Design review: a minibinder against the phage anti-repressor protein AntB

The target is the phage anti-repressor protein AntB from Gammaproteobacteria; the chain modelled may be one domain of it.

Target sequence: MDILDREAEKSAIPPQPHIQPQFTAEDIILLCYVQLWMEKAQQLSKQLYPVMRELNSDYYGKLFDLAYETRHITNRTRDTLLREAAKLDPANYTVHRARSMLAQLRARQFEF

Starting binder sequence, the first baseline: NLLDKIVEVLEAIREAGRAVLRLFEESRKGGGPDIKKKVKKIRKILDSNKDSFNEIIEDIKKL

This is the structural model for those sequences.
Amino acid sequence: MDILDREAEKSAIPPQPHIQPQFTAEDIILLCYVQLWMEKAQQLSKQLYPVMRELNSDYYGKLFDLAYETRHITNRTRDTLLREAAKLDPANYTVHRARSMLAQLRARQFEF
Amino acid sequence: NLLDKIVEVLEAIREAGRAVLRLFEESRKGGGPDIKKKVKKIRKILDSNKDSFNEIIEDIKKL
């Protein structure tokens, strides 16, 4: 066992526990909550910006950007997060408690 | 005022969303020690704005 074997062991990653080196189940659920909140914020901004336009508010531009600028971001992160969440053990306490949030995220239906 | 609070919370959520995207970009490139730091940052943004966002949603339901 020399330096070459040590380097091979470091760079030869066995089938990763796919969430352990970078993300725990709690990390994934946290990010899913953020994703849901971003999508709710986009929907809220879509409802508010026409009112701000009528009021000639300086917030019109900010709300328009919040509604639409980040949509390409949230579409990409949504797909990734839903795939990662689907890998989680549904019997895990944190995952089980998040079922309603995950269902809202999958459906893109938000309670307002 | 309420409008200032609404925009402030929405901008914080936008910052969190950008942080999530950067987190996935970094993870795709092989990841590293910065992953845990970025998760902590995202948690702080969520924790700091969670109650305010929920209050805004409840206030809007009254309209």

The structures and binding outcomes in this review were all computed from structure; none was measured.

1. For the binder carrying F24→N/S27→T/K61→R, the predicted association with the target was strongly disfavored relative to the baseline, which was kept. In the baseline, binder F24, near the end of helix 1, packed on target T77, T80 and L81. S27, a turn later, touched target F23, and K61, near the end of helix 2, lay against target F112. The model could not place the new complex reliably, so the replacement contacts are unknown. Losing the aromatic ring at 24 probably hurt, but the three substitutions were not separated.

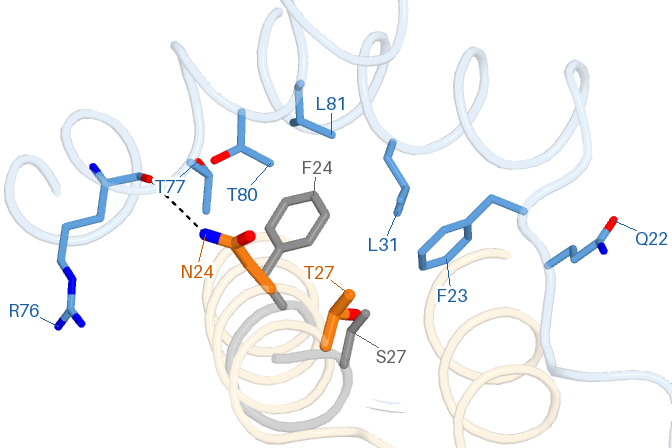
Close-up of F24→N and S27→T near target F23, T77, T80 and L81, with the old side chain in gray, the new one in orange and the target's residues in blue. These views use one predicted model apiece and draw its polar contacts as dashes; a bond that most other predictions lack is treated as absent in the text.

2. Logged against the baseline, the design with I6→N was predicted to be better, and it became the new baseline. Binder I6, early in helix 1, had only grazed target L48; N6 packed on target L66. The binder also shifted: L3 gained K62 and lost M52, V9 reached L66, and L10 reached D65, while D4 lost its hydrogen bond to Y59 and V7 its packing there. Since I6 had been making little use of its greasy side chain, a polar replacement probably cost little. The mixed contact changes do not fully explain the gain.

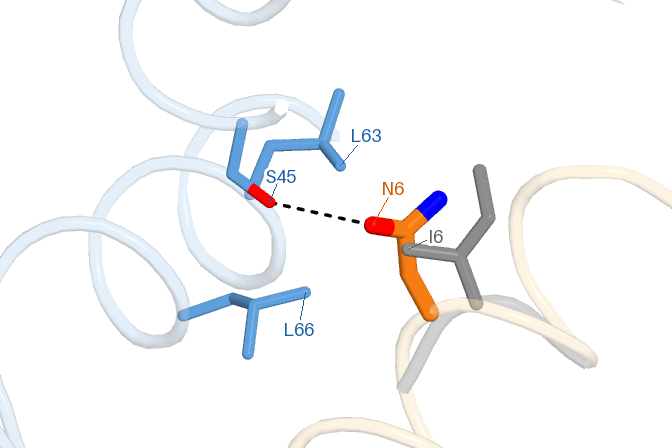
Close-up of I6→N with target S45, L63 and L66, the old binder laid onto the new pose.

3. When F24→Y was introduced into the baseline, predicted binding to the target declined sharply, and the baseline stood. After the earlier shift, binder F24 packed on target F23, I28, L31, T80, L81 and E84. Tyrosine keeps the ring and adds one hydroxyl, yet the model found no dependable arrangement for the complex. As this was the only substitution, the loss belongs to it. The likely reason is that the polar hydroxyl is poorly accommodated among largely apolar neighbors.

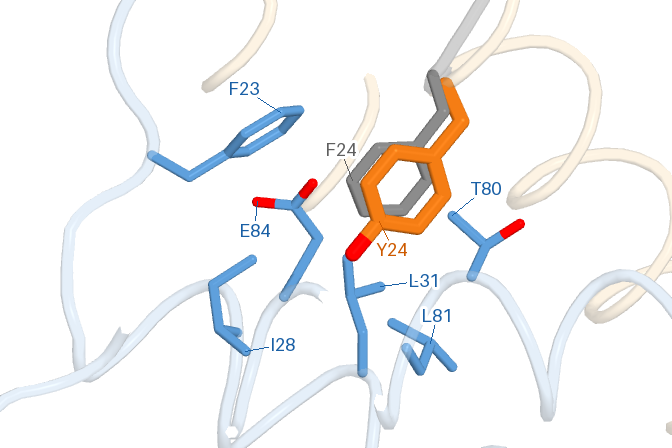
Close-up of F24→Y with target F23, I28, L31, T80, L81 and E84, the variant laid onto the earlier design's pose.

4. Predicted affinity class for L3→M: compromised, so the baseline was retained. Binder L3, at the start of helix 1, had packed on target Y59 and K62; M3 kept Y59 and exchanged K62 for M52. The pose moved, and neighboring D4 gained packing and hydrogen bonds to Y59, through both its side chain and its backbone. Farther along the helix, V9 lost L66, L10 lost D65 and I13 lost T70. Those losses may have outweighed the local gains, although the contacts alone cannot settle it.

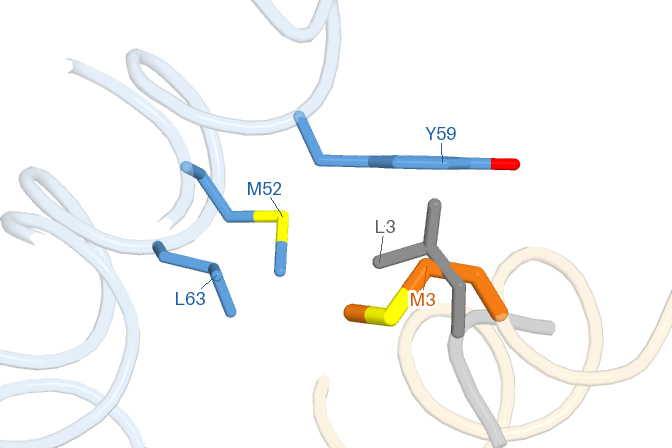
Close-up of L3→M with target M52, Y59 and L63, the old binder laid onto the new pose.

5. It was F53→I that was evaluated next, and the resulting binder was predicted to be a much looser binder of the target than the baseline, which stayed in place. Binder F53, midway along helix 2, had packed on target W37, K40, A41 and L44. With isoleucine there, no trustworthy pose emerged. Isoleucine is greasy too, so hydrophobicity alone does not seem to be enough; the likely loss is the broad, flat aromatic face.

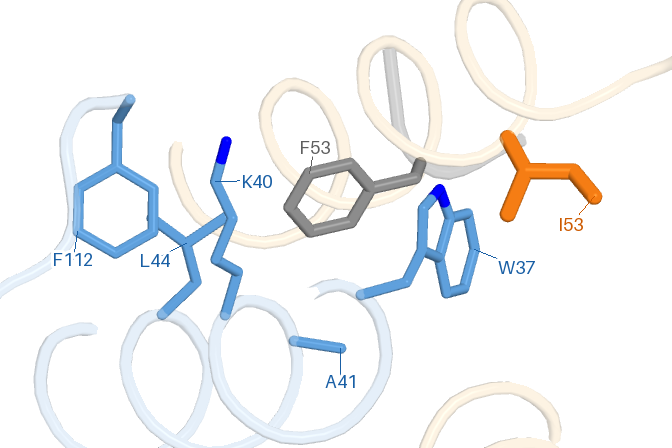
Close-up of F53→I with target W37, K40, A41, L44 and F112, the variant laid onto the earlier design's pose.

6. Our model suggested that L23→F/R28→Q/I42→E severely hinders recognition of the target, and the baseline was unchanged. Binder L23, late in helix 1, had packed on target F23 and L31, and I42, on helix 2, on L31 and V34. R28 had no lasting target contact. The complex could not be modelled with confidence. Placing a charged glutamate against L31 and V34 is a plausible cause, but the larger side chain at 23 was tested at the same time.

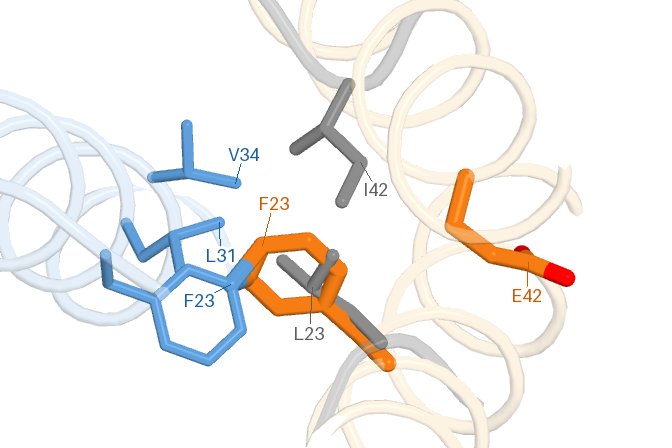
Close-up of L23→F and I42→E with target F23, L31 and V34.

7. For the binder carrying L3→D/S27→R/L46→M, the association with the target was predicted to be favored over the baseline, and the design was carried forward. D3 gave up the contacts of L3 with target Y59 and K62. R27 kept the packing on F23 and added a salt bridge with target E84. M46, on helix 2, held V34 and W37 and added L30 and Y33. The pose shifted as well, bringing A16 and V20 onto V34 and R18 onto I73, while V9, L10 and I13 lost contacts. Opposite charges at R27 and E84 probably helped, but the trial does not isolate that.

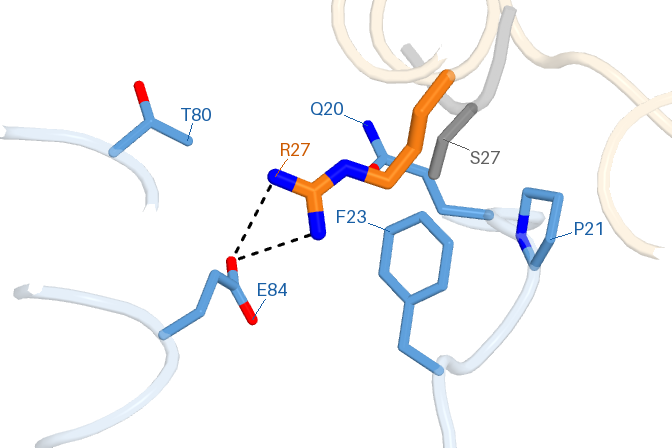
Close-up of S27→R with target Q20, P21, F23, T80 and E84.

8. Logged against the new baseline, G17→V/F24→N/F53→V was predicted to be far worse, and it was not carried forward. Binder G17, in the middle of helix 1, had sat lightly near target V34, M38 and I73. F24 had packed on F23, L31, T80 and L81, and F53 on W37. No credible pose was obtained. Replacing both aromatic residues with smaller side chains likely weakened the packing, though the bulk added at 17 may also have contributed.

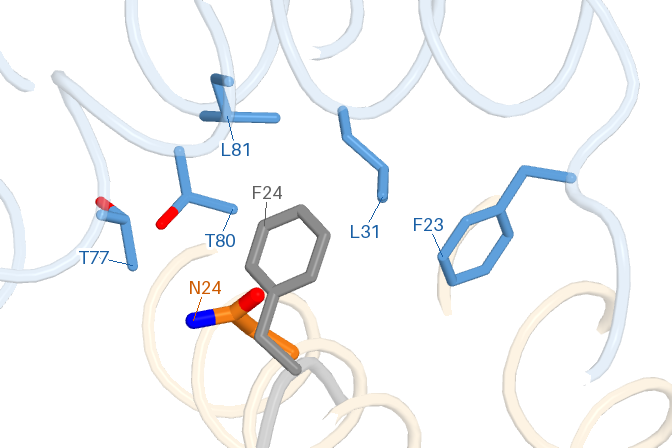
Close-up of F24→N with target F23, L31, T77, T80 and L81, the variant laid onto the earlier design's pose.

9. When L10→E/R14→G/I42→V was introduced into the baseline, predicted binding to the target declined sharply, and the baseline held. Binder L10, on helix 1, had packed on target L66; E10 instead lay beside D65 and E69. One turn on, R14 had bridged E69 and packed on L66 and T70, whereas G14 only brushed T70 and I73. V42 kept L31 and traded L30 for V34. The binder also shifted. The simplest inference is charge: an acid was added, and a base removed, beside an acidic patch.

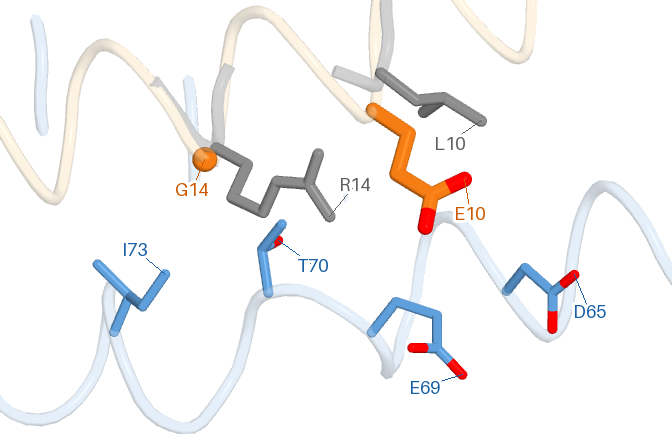
Close-up of L10→E and R14→G with target D65, E69, T70 and I73, the old binder laid onto the new pose.

10. Predicted affinity class for R18→V/F24→Y/R43→Y: severely compromised, with no change of baseline. Binder R18, on helix 1, had packed on target I73. F24 had packed on F23, L31, T80 and L81. R43, on helix 2, had bridged target D27 and packed on L30. The model offered no firm pose. The tyrosine at 24 is a likely contributor, since that substitution alone had been strongly unfavorable in an earlier baseline; the shares of the other two are unknown.

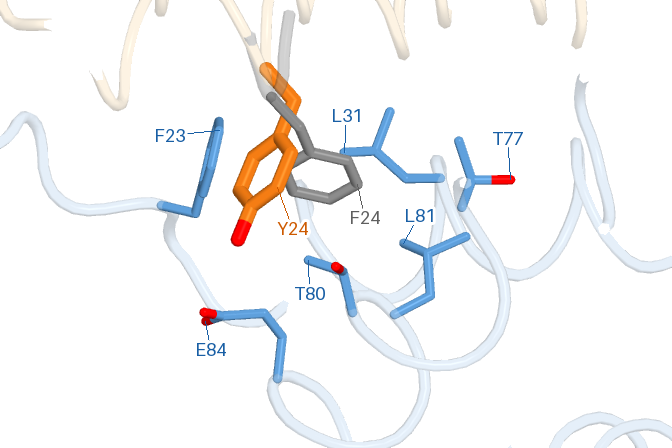
Close-up of F24→Y with target F23, L31, T77, T80, L81 and E84, the variant laid onto the earlier design's pose.

11. It was D3→M that was evaluated here, and the resulting binder was predicted to be about as tight a binder of the target as the baseline, so D3 was kept. D3 had no stable target contact. M3 packed on target Y59, and nearby V7 gained Y59 too. The added contacts brought no predicted advantage, and the model does not show why. This end of helix 1 may simply be tolerant.

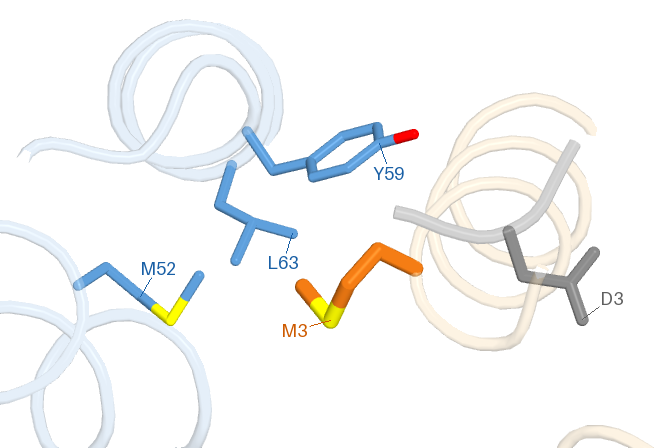
Close-up of D3→M with target M52, Y59 and L63.

12. Our model suggested that V20→L/L23→M/M46→L strongly hinders recognition of the target, leaving the baseline as it was. Binder V20 had packed on target L31, V34 and T77; L23 on F23 and L31; and M46 on L30, Y33, V34 and W37. No reliable complex was predicted. All three replacements are apolar, so the problem is more likely one of size and shape than of polarity. Which one mattered most cannot be told.

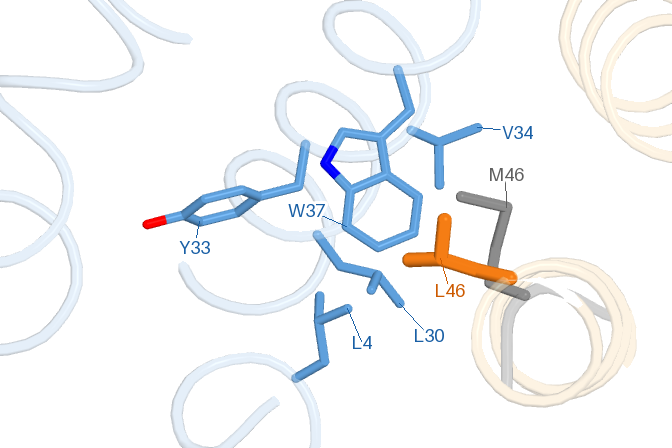
Close-up of M46→L with target L4, L30, Y33, V34 and W37.

13. For the binder carrying L10→M/R14→H/K61→I, the predicted association with the target was strongly disfavored relative to the baseline, which remained. M10 kept target L66 and also packed on D65 and E69. H14 lost the salt bridge with E69 and the packing on L66, keeping T70 and gaining I73. I61 lost the side-chain hydrogen bond that K61 had made to the backbone of F112, along with its packing there. K36 gained a salt bridge with target D27. The lost polar and charged pairings probably outweighed these gains.

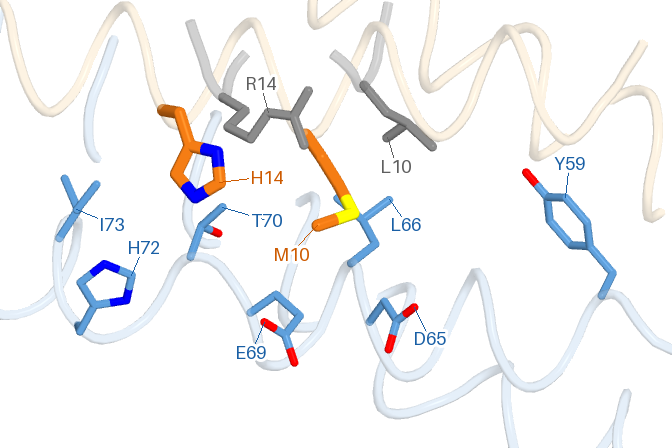
Close-up of L10→M and R14→H with target Y59, D65, L66, E69, T70, H72 and I73.

14. Logged against the baseline, L21→E/I42→A/K61→L was predicted to be worse, and it was set aside. Binder L21, on helix 1, had packed on target R76 and T77; E21 formed a salt bridge with R76. A42 only skimmed L31 and V34, where I42 had packed on L30 and L31. L61 lost all steady contact with F112. The pose shifted too. Trimming I42 to alanine likely cost apolar packing that the new salt bridge did not repay, but the effects were not separated.

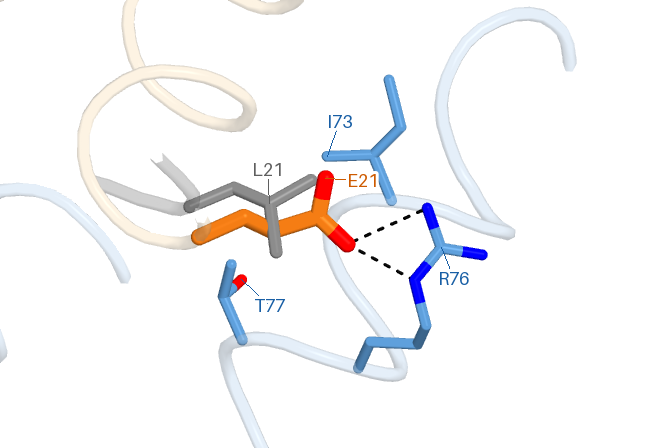
Close-up of L21→E with target I73, R76 and T77.

15. When N6→M/K36→R/I56→L was introduced into the baseline, predicted binding to the target improved, and this design became the baseline. N6 had barely met target Y59; M6 packed on A41, L44, S45, L48 and L63. R36, at the start of helix 2, formed a salt bridge with target D27, where K36 had no lasting contact. L56 made only marginal contact with L44. The pose shifted: A16 and V20 left V34, while F24 regained E84. The long, apolar M6 probably helped, perhaps alongside R36, but neither was tested alone.

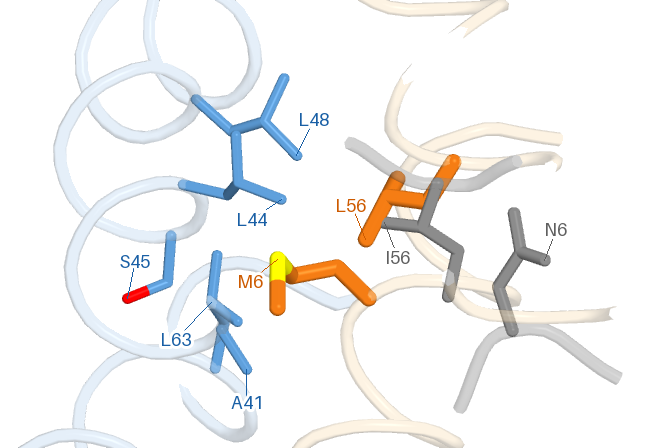
Close-up of N6→M and I56→L with target A41, L44, S45, L48 and L63, the old binder laid onto the new pose.

16. Predicted affinity class for K50→R/N54→H/I60→V: compromised, and the baseline was kept. Positions 50 and 54, on helix 2, had no steady target contact before or after. Binder I60, near the end of that helix, had packed on target L44 and L48; V60 held only L48. D3 gained a salt bridge with K62. The shorter side chain at 60 is the clearest visible loss, though the other two substitutions cannot be excluded.

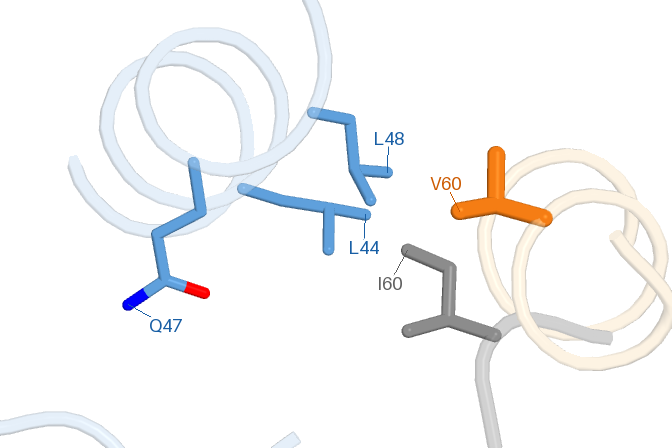
Close-up of I60→V with target L44, Q47 and L48.

17. It was M6→I/F24→Y/N54→H that was evaluated, and the resulting binder was predicted to be a much looser binder of the target than the baseline, which stood. I6 kept target L48 and L63 and added M52, but lost A41, L44 and S45. Y24 kept T80 and E84 but lost F23, L31 and L81. H54, like N54, touched nothing steadily. Fewer apolar contacts at 6 and 24 probably explain much of the decline.

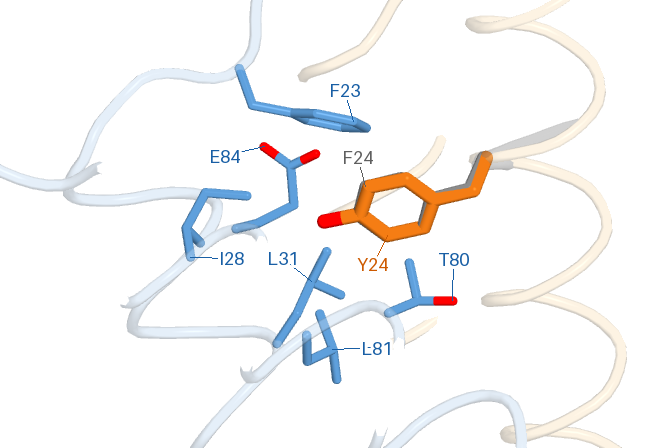
Close-up of F24→Y with target F23, I28, L31, T80, L81 and E84, the old binder laid onto the new pose.

18. Our model suggested that E11→G/L21→F/R28→N severely hinders recognition of the target, so the baseline did not change. Binder E11, on helix 1, had bridged target K62 and packed on L66; G11 did neither. F21 kept R76 but lost I73 and T77. Position 28 had no steady contact either way. R14 gained a salt bridge with D65, while V39 lost L31 and F53 lost L44. Removing the charge at 11 probably mattered, though the larger ring at 21 may have too.

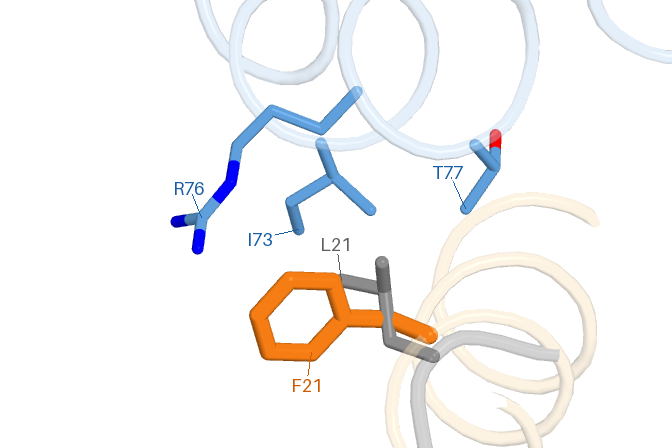
Close-up of L21→F with target I73, R76 and T77.

19. For the binder carrying M6→I/R18→I/F24→E, the predicted association with the target was strongly disfavored relative to the baseline, which was again retained. M6 had packed on target A41, L44, S45, L48 and L63; R18 had bridged E69; and F24 had packed on F23, L31, T80, L81 and E84. No confident placement came back. A glutamate at 24 would bring negative charge toward E84 and the apolar residues there, a probable but unisolated cause.

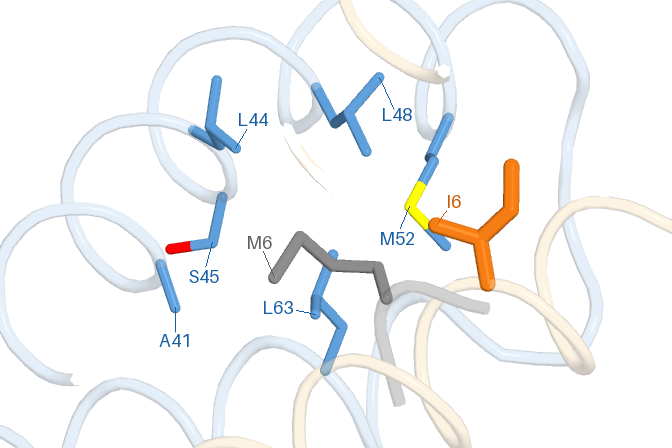
Close-up of M6→I with target A41, L44, S45, L48, M52 and L63, the variant laid onto the earlier design's pose.

The overall best was the design that joined N6→M/K36→R/I56→L to the earlier gains. It was predicted to bind far better than the starting design, from which it differs by L3→D, I6→M, S27→R, K36→R, L46→M and I56→L.

Final binder sequence: NLDDKMVEVLEAIREAGRAVLRLFEERRKGGGPDIRKKVKKIRKIMDSNKDSFNELIEDIKKL

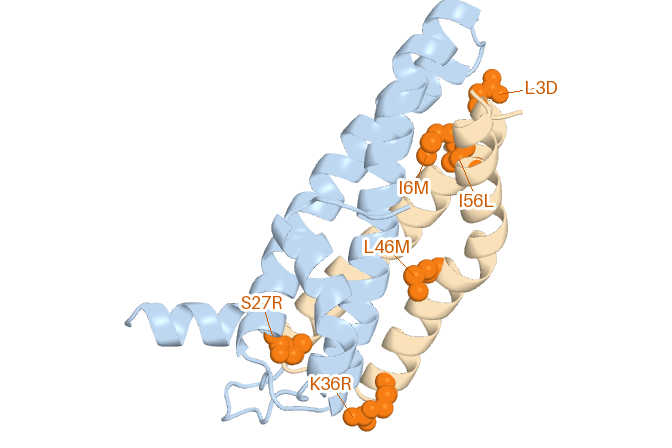
The whole final complex, with the target in pale blue, the binder in pale orange and the side chains that differ from the start shown as orange spheres.

What this target wants from a binder, as far as the predictions go, is two helices with an apolar core and well-placed charges at its edges. The firmest preference is phenylalanine at 24, against target F23, L31, T80 and L81: tyrosine alone was strongly unfavorable, and every design with asparagine, tyrosine or glutamate there fell far behind. Phenylalanine is also favored at 53, against W37, K40, A41 and L44, where isoleucine alone was strongly unfavorable.

At 6, the predictions favor methionine, which reaches A41, L44, S45, L48 and L63, though it arrived with other substitutions. Methionine at 46 and isoleucine at 42 and 60 look worth keeping for their apolar packing, with the same doubt. Position 3 is more forgiving: aspartate and methionine came out level in one baseline.

For charge, the predictions favor basic residues facing target acids: R14 and R18 toward E69, R27 toward E84 and R36 toward D27. E11 suits K62. Their separate contributions remain unproven. Best avoided are acids at 10, beside D65 and E69, and polar or charged replacements at 24. Swapping one apolar side chain for another at 20, 23 or 46 also deserves caution, since size and shape seem to matter there as much as greasiness.